# Redesigning a minibinder for a bacterial DUF4298 protein

The starting design is a 91-residue minibinder that lays its third helix across a mostly helical face of a bacterial DUF4298 domain-containing protein. All structures and binding effects here come from computation, not experiment.

Target: MTLSEIIQDIHGLEAELAQLEKRYGLLSADFYHLYKAGELEQSRDFIQWVGYYEAKLEREARYRQMMYAYLRDLRQRVGVEALRLVPQTVPTDG

Starting binder: MKKALKKLEKFADLFTKKFGRDNEDRIKLIDKRVKKYKKEYKKIKKKLKKKKKKSKKKKKLKKKEKQLEKEVEYFIEFLQSLSKILAKRLQ

Structure prediction before any mutation:
């Protein structure tokens, strides 16, 4: 699984989370704390919300592990200079 | 009730076959949730068998069973929706 694929999955999950956050006026992290406190009903929306948020957390953890490995390798090649992040290239003709 | 649990097991199996290589942690959580729903259902059925007379407790248990069935159906909907999200990057 590549970093780009993980980012794509996170974006799909975030789209679903954003709809729920807008509907209830509550950010997912705060919703999740309420869920962990054990007093939320098991509605359709809340079951979905928990599932999407946990799937996103799993992806973010994997992303961080891969990103740390990538940045460590990059820093070893660059040495003491400041790191530069390069935008993804636009597809070229040819 | 039993139909909903069979349906859940079917979709959990399909998710595992299609996405298992990249979703090991999520599959473990799905398996735990399926086991939890099955265990809760068995407990409710066992308590209902012990109640010989109509009572507030028997009505409360039947209400819990109906709510559990709704939760199982909602979780199936989640699995279907998650599958669609994960499948988009395969296009």
């Amino acid at each position: 699984m590549t970093l780009s694929e993980i980012i794509q999955d996170i974006h799909g999950l975030e789209a679903e989370l954003a709809q729920l956050e807008k509907r209830y006026g509550l950010l997912s992290a705060d919703f999740y704390h309420l869920y962990k406190a054990g007093e939320l009903e098991q509605s359709r929306d809340f079951i979905q919300w928990v599932g999407y948020y946990e799937a996103k957390l799993e992806r973010e953890a994997r992303y961080r592990q891969m990103m740390y490995a990538y940045l460590r390798d990059l820093r070893q090649r660059v040495g003491v200079e400041a790191l530069r992040l390069v935008p993804q290239t636009v597809p070229t003709d040819g | 009730m039993k139909k909903a649990l069979k349906k859940l097991e079917k979709f959990a199996d399909l998710f595992t076959k299609k996405f298992g290589r990249d979703n090991e942690d999520r599959i473990k959580l799905i398996d735990k949730r399926v086991k939890k729903y099955k265990k809760e259902y068995k407990k409710i059925k066992k308590k209902l068998k012990k109640k010989k007379k109509k009572s507030k407790k028997k009505k409360k248990l039947k209400k819990k069973e109906k709510q559990l069935e709704k939760e199982v159906e909602y979780f199936i909907e989640f699995l279907q929706s998650l599958s669609k999200i994960l499948a988009k990057r395969l296009q």

Along that helix, Y74 sits by target R44 and I47, while F78, S81 and I85 gather around target Y52, and R89 reaches target E5 and D9. The binder's second helix and the loop before it meet target E54, E58, R59 and R62.

Each design is compared with the reference, the best binder so far. Residues belong to the binder unless labelled as the target's.

## E71→Q + Y74→W + R89→S

E71 touches target Q42 and I47, Y74 lies against target S43, R44 and I47, and R89 forms salt bridges with target E5 and D9. Does this design beat the start?

Result: Yes, it is predicted to bind better and becomes the reference. Q71 and W74 keep that packing, and S89 hydrogen-bonds to target D9. Tryptophan's larger ring may cover the patch better, though any of the three could be responsible.

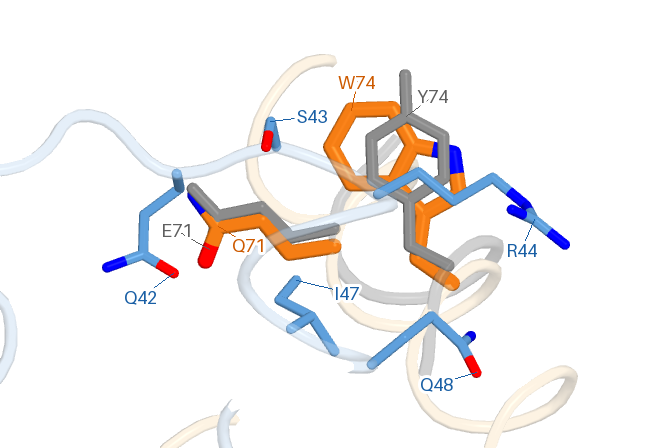
Y74→W and E71→Q by target Q42, R44 and I47, with old side chains gray, new ones orange and target residues blue. Throughout, dashed lines are the polar contacts of just the one model drawn; the description keeps to bonds found in a majority of the models.

## K84→P + L86→V

K84 has no lasting target contact, and L86 rests on target D9. Good or bad for binding?

Result: Very bad, the prediction says. No reliable bound arrangement emerges, probably because proline disrupts the main binding helix.

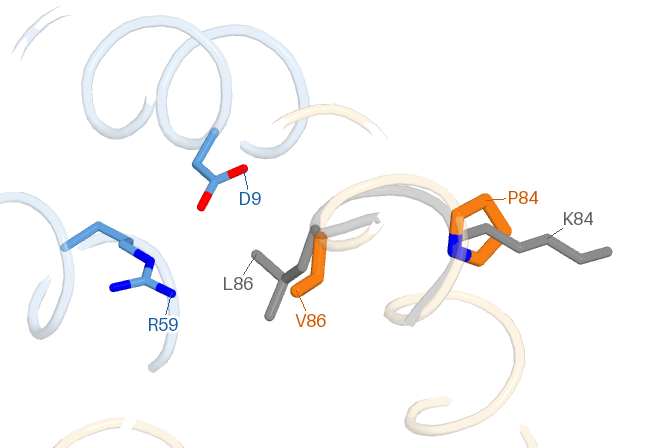
L86→V and K84→P, with target D9 and R59.

## W74→I + E77→Y

W74 covers target S43, R44 and I47, while E77 pairs with target R44. How does binding shift, if at all?

Result: Predicted binding falls sharply. The binder cannot be placed with confidence, plausibly because it loses both a broad ring and a salt bridge.

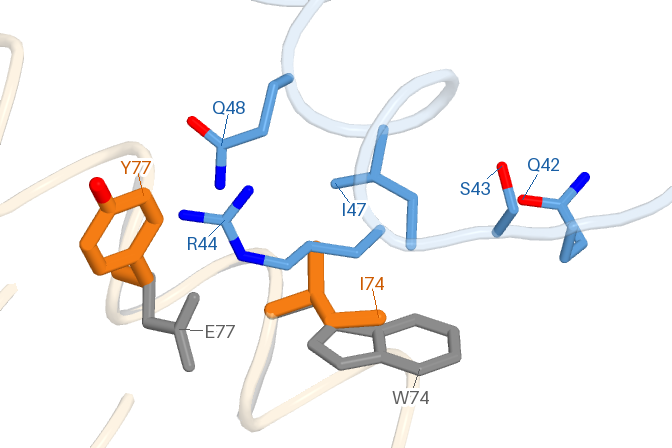
W74→I and E77→Y laid onto the reference pose, by target R44 and I47.

## R21→T + L29→A + L86→K

R21 has no regular partner, L29 touches target E54, and L86 touches target D9. Is this a better binder?

Result: No, it is predicted to be far poorer. A29 loses its contact, and K86 only grazes target D9 despite the opposite charge. Lost nonpolar packing is a likely cause.

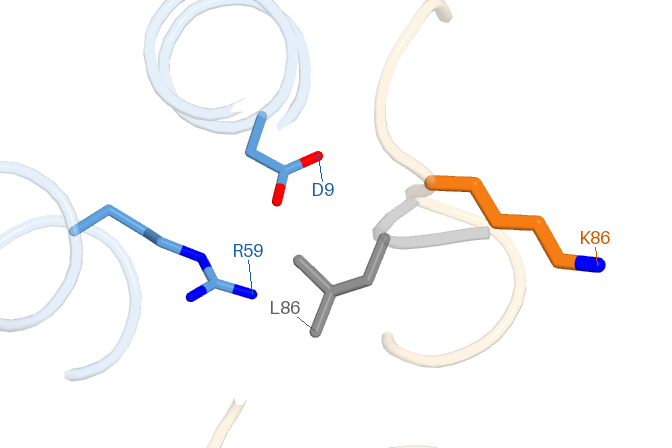
L86→K near target D9 and R59.

## N23→E + W74→Q

N23 hydrogen-bonds to target R59, and W74 spans target S43, R44 and I47. Do these replacements help or hurt?

Result: They hurt modelled binding badly. No convincing complex forms, perhaps because flexible, polar glutamine cannot supply tryptophan's flat surface.

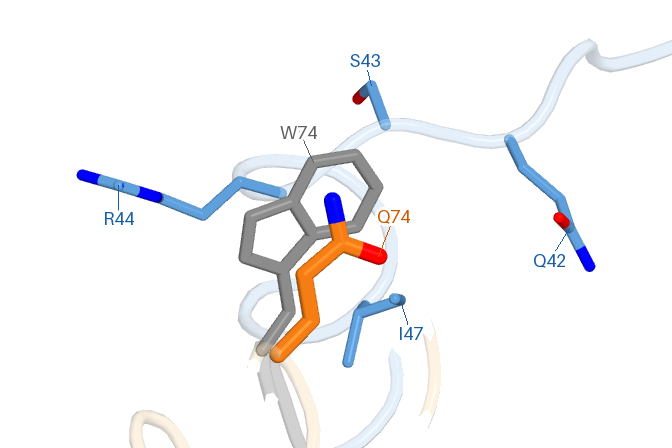
W74→Q beside target S43, R44 and I47.

## D25→R + F78→I + L86→H

D25 sits near the like-charged target E58, F78 lies on target Q48, G51 and Y52, and L86 meets target D9. Which way does binding move?

Result: Downward, in the prediction. R25 reaches target E58, H86 hydrogen-bonds to target R59, and I78 keeps the same neighbors, but S89 loses its hydrogen bond to target D9. Isoleucine may fit over the target's glycine less well than a flat ring.

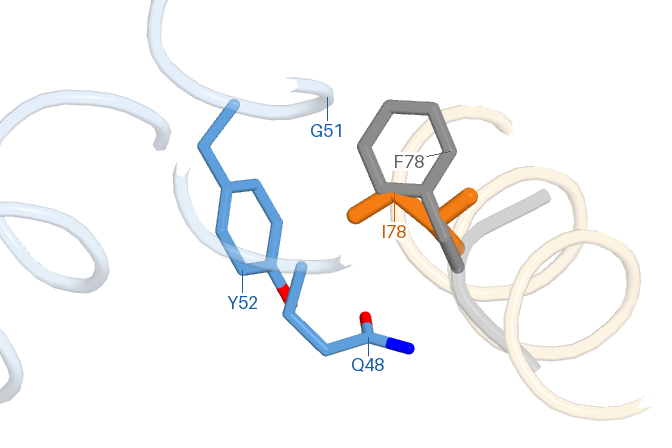
F78→I against target Q48, G51 and Y52.

## D22→I + I85→L

D22 touches target M1 and makes a backbone hydrogen bond to target R62. I85 contacts target G12, L13 and Y52. Does this design improve on the reference?

Result: No, they are predicted to be on par. I22 only brushes target M1, while L85 holds target G12 and L13, which may be enough. Neither is carried forward.

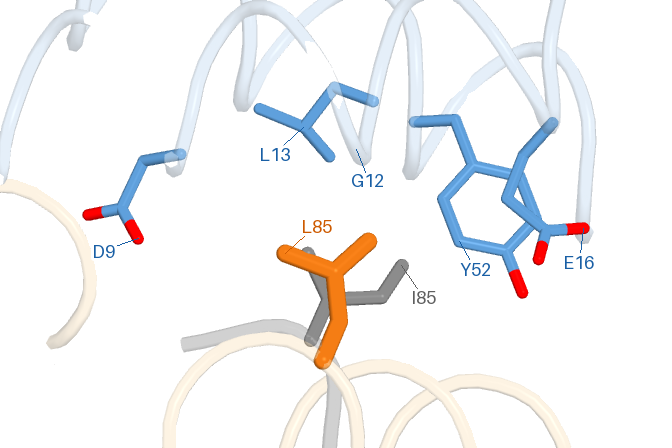
I85→L among target G12, L13 and Y52.

## Q71→M + F75→T + F78→R

Q71 and F75 both touch target I47, and F78 covers target Q48, G51 and Y52. Is the combination good or bad?

Result: Very bad for computed binding. The binder's placement becomes uncertain. Removing two rings and putting a charge in the middle of the interface probably spoils the packing.

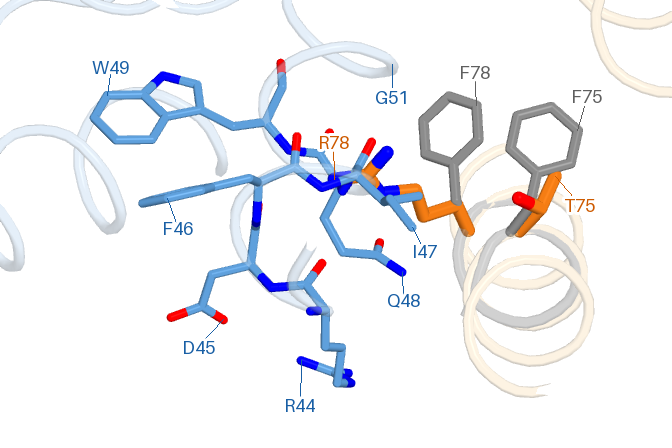
F78→R and F75→T overlaid on the reference pose, near target I47, Q48 and G51.

## D22→N + R26→K + S89→R

D22 contacts target M1 and R62, R26 skims the helix around target A55, and S89 hydrogen-bonds to target D9. What happens to binding?

Result: It is predicted to drop. K26 forms a salt bridge with target E58, and R89 with target E5 and D9. Both also approach the positive target R59, which may offset those gains, and N22 loses target M1.

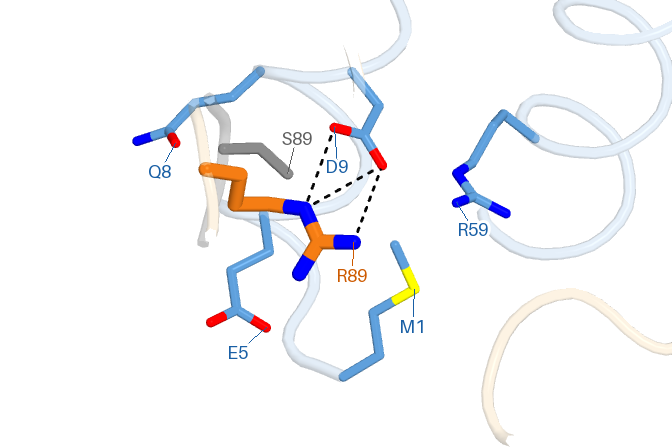
S89→R with target E5, D9 and R59.

## R26→F + F78→N + S81→F

R26 touches the target only lightly. F78 and S81 both press against target Y52, with S81 adding a hydrogen bond. Is this version stronger?

Result: No, it is expected to be much weaker. No dependable pose appears. Possibly N78 leaves a gap while bulky F81 crowds the target's tyrosine.

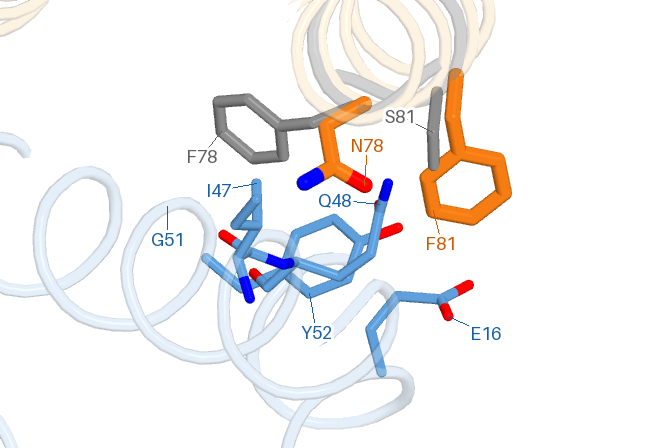
F78→N and S81→F placed on the reference pose, by target G51 and Y52.

## W74→S + S81→F + K88→S

W74 rests on target S43, R44 and I47, S81 bonds to target Y52, and K88 grazes target Q8. Helpful or harmful?

Result: Very harmful to predicted binding. The model finds no clear way to dock, likely reflecting the lost tryptophan surface, crowding at position 81, or both.

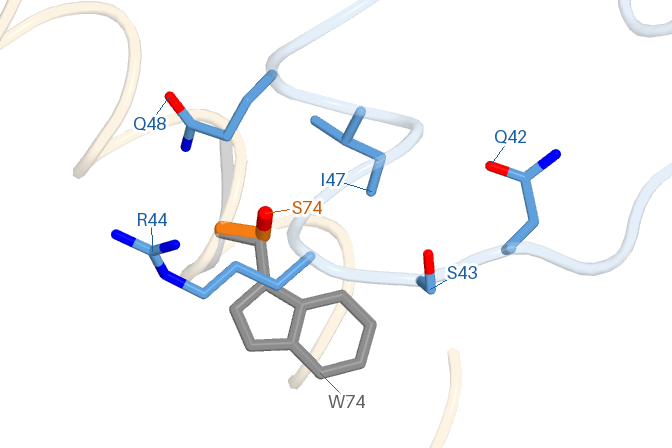
W74→S superimposed on the reference pose, near target R44 and I47.

## N23→T + S81→V + I85→M

N23 hydrogen-bonds to target R59 and S81 to target Y52, while I85 meets target G12, L13 and Y52. Does binding shift?

Result: It shifts downward in the model. V81 still touches target Y52, but M85 does not, and both hydrogen bonds disappear, which may explain the decline.

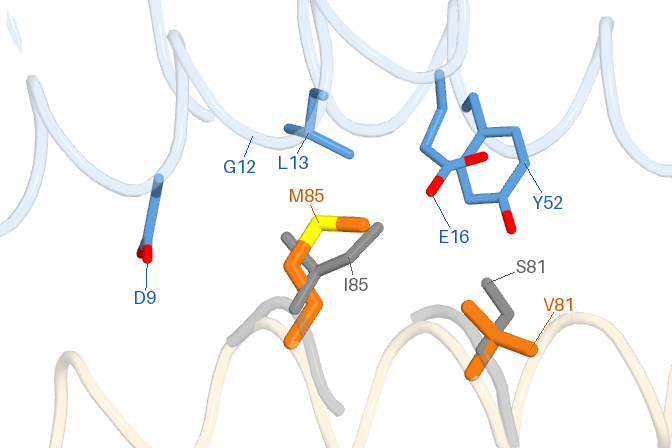
I85→M and S81→V by target G12, L13 and Y52.

## R21→Y + F75→D + L86→M

R21 lacks a stable contact, F75 leans on target I47, and L86 on target D9. Does this design outdo the reference?

Result: No, its predicted binding is poorer. Y21 finds no partner, and D75 and M86 make only glancing contacts. Charged aspartate is probably a poor neighbor for the target's isoleucine.

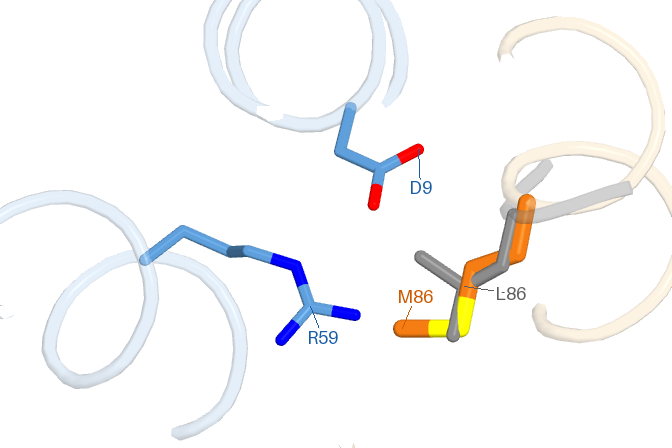
L86→M near target D9 and R59.

## D25→G + F75→Y

D25 lies close to the negative target E58, and F75 touches target I47. Good or bad for binding?

Result: Good, by the prediction, and this becomes the reference. G25 makes no lasting contact, and Y75 just brushes target I47. The gain may come from removing charge repulsion, although neither replacement is tested alone.

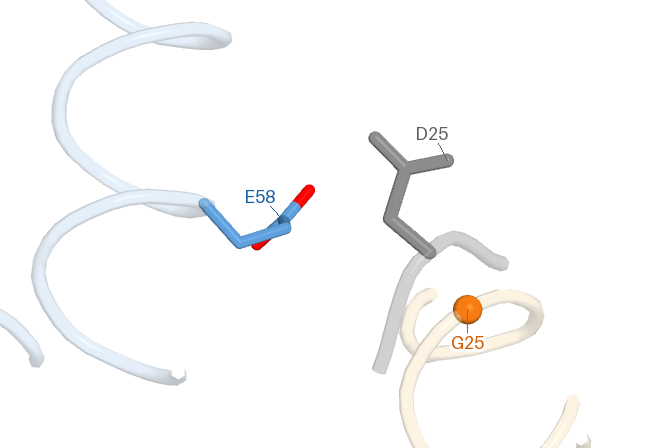
D25→G near target E58.

## R21→K + R26→L + L86→I

R21 remains unengaged, R26 now hydrogen-bonds to the backbone of target G51, and L86 sits on target D9. How does binding respond?

Result: Predicted binding rises, making this the new reference. L26 settles against target A55, E58 and R59, and I86 keeps target D9. Nearby, L29 gains target E54 and E58, and R33 hydrogen-bonds to target Y35. Leucine may suit the alanine and the carbon stems of its charged neighbors, seating the second helix better.

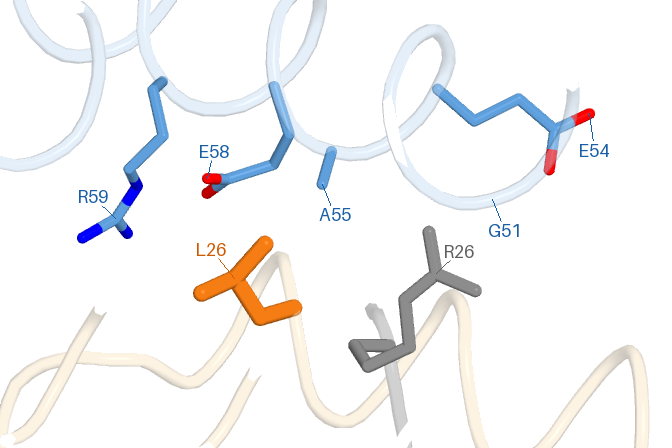
R26→L among target A55, E58 and R59.

## L26→R + L29→F + R33→K

L26 contacts target A55, E58 and R59, L29 contacts target E54 and E58, and R33 bonds to target Y35 and E54. Is this the better binder?

Result: No, it is computed to be far poorer. R26 pairs with target D9 but sits beside the like-charged target R59, which loses its hydrogen bond to N23. F29 and K33 retain only target E54. Repulsion and lost contacts probably both contribute.

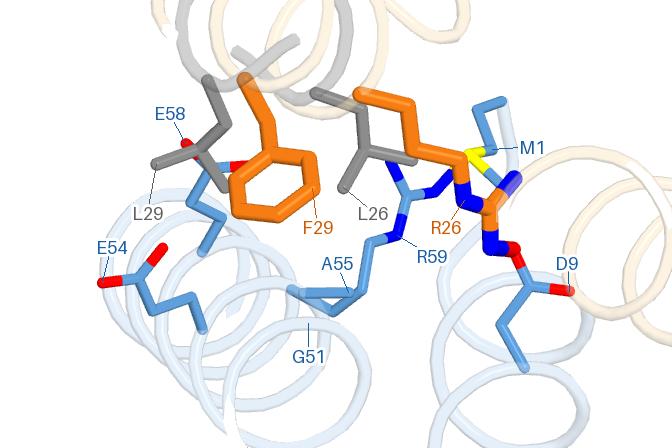
L26→R and L29→F with target D9, E54, E58 and R59.

## D22→H + R33→L + Y75→F

D22 meets target M1 and R62, R33 links target Y35 and E54, and Y75 rests on target I47. Does binding benefit or suffer?

Result: It suffers greatly in the prediction. H22 moves to target E58 and L33 to target I47, which F75 also touches. Losing the polar bonds at positions 22 and 33 is the likely cost.

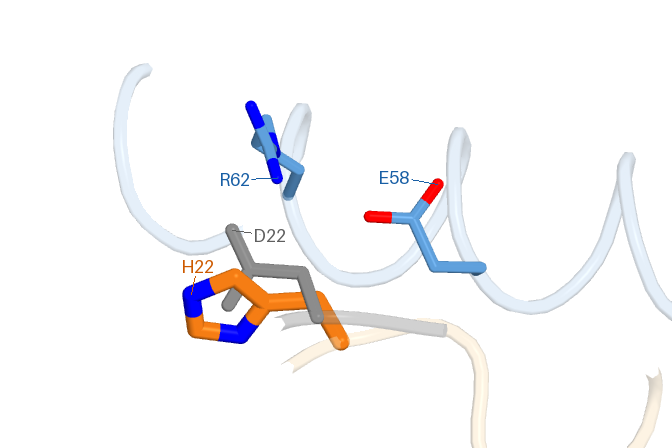
D22→H by target E58 and R62, with the reference binder laid onto the new pose.

## K2→E + F11→H

K2 and F11, in the first helix, make no consistent contact with the target. Does binding move either way?

Result: Predicted binding stays about level, and the reference stands. The new residues are also off the interface, which probably explains it.

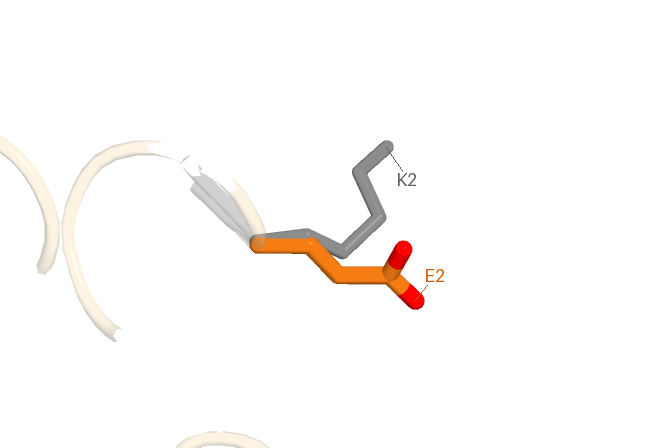
K2→E, with no target residue close enough to draw.

## L26→F + L29→Y

L26 lies on target A55, E58 and R59, and L29 on target E54 and E58. Do rings here make a better binder?

Result: No, a poorer one is predicted. F26 keeps the same partners, but Y29 loses target E58. Rigid rings may fit this surface less closely than leucines.

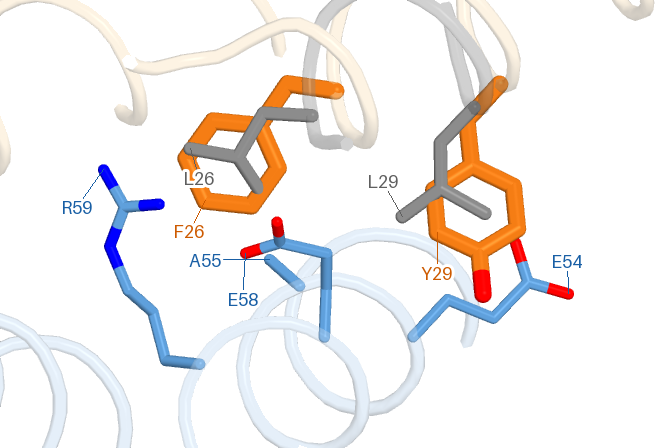
L26→F and L29→Y against target E54, A55, E58 and R59.

## What this target wants

The best design carries R21→K + D25→G + R26→L + E71→Q + Y74→W + F75→Y + L86→I + R89→S. It is predicted to bind far better than the start, with a confidently modelled interface.

Final binder: MKKALKKLEKFADLFTKKFGKDNEGLIKLIDKRVKKYKKEYKKIKKKLKKKKKKSKKKKKLKKKEKQLEKQVEWYIEFLQSLSKIIAKSLQ

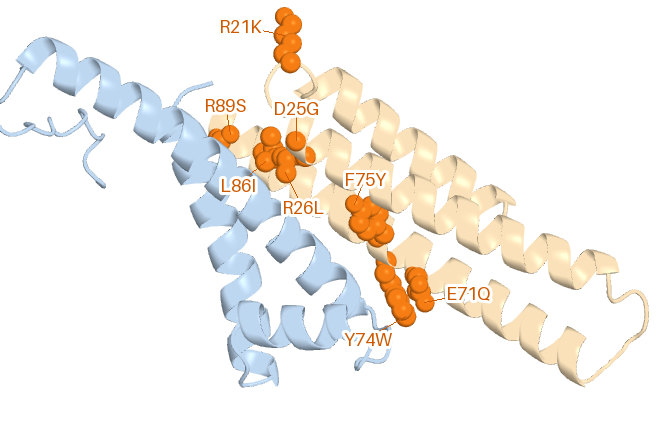
The final complex, with the target pale blue, the binder pale orange and side chains changed from the start as orange spheres.

Because replacements come in groups, preferences at single positions are inferences. On the third helix, the predictions favor aromatic rings at 74 and 75 around target I47, and at 78 over target G51 and Y52. They also favor an acid at 77 for target R44, small hydrogen-bonding residues at 81 and 89 for target Y52 and D9, and branched nonpolar side chains at 85 and 86.

On the second helix and its loop, they favor leucines at 26 and 29, arginine at 33 for target Y35 and E54, and D22 and N23 for target R62 and R59.

The predictions argue against proline in the binding helix, a bulky residue at 81, an acid at 25 beside target E58, and positive charges near target R59, even when these bring extra salt bridges.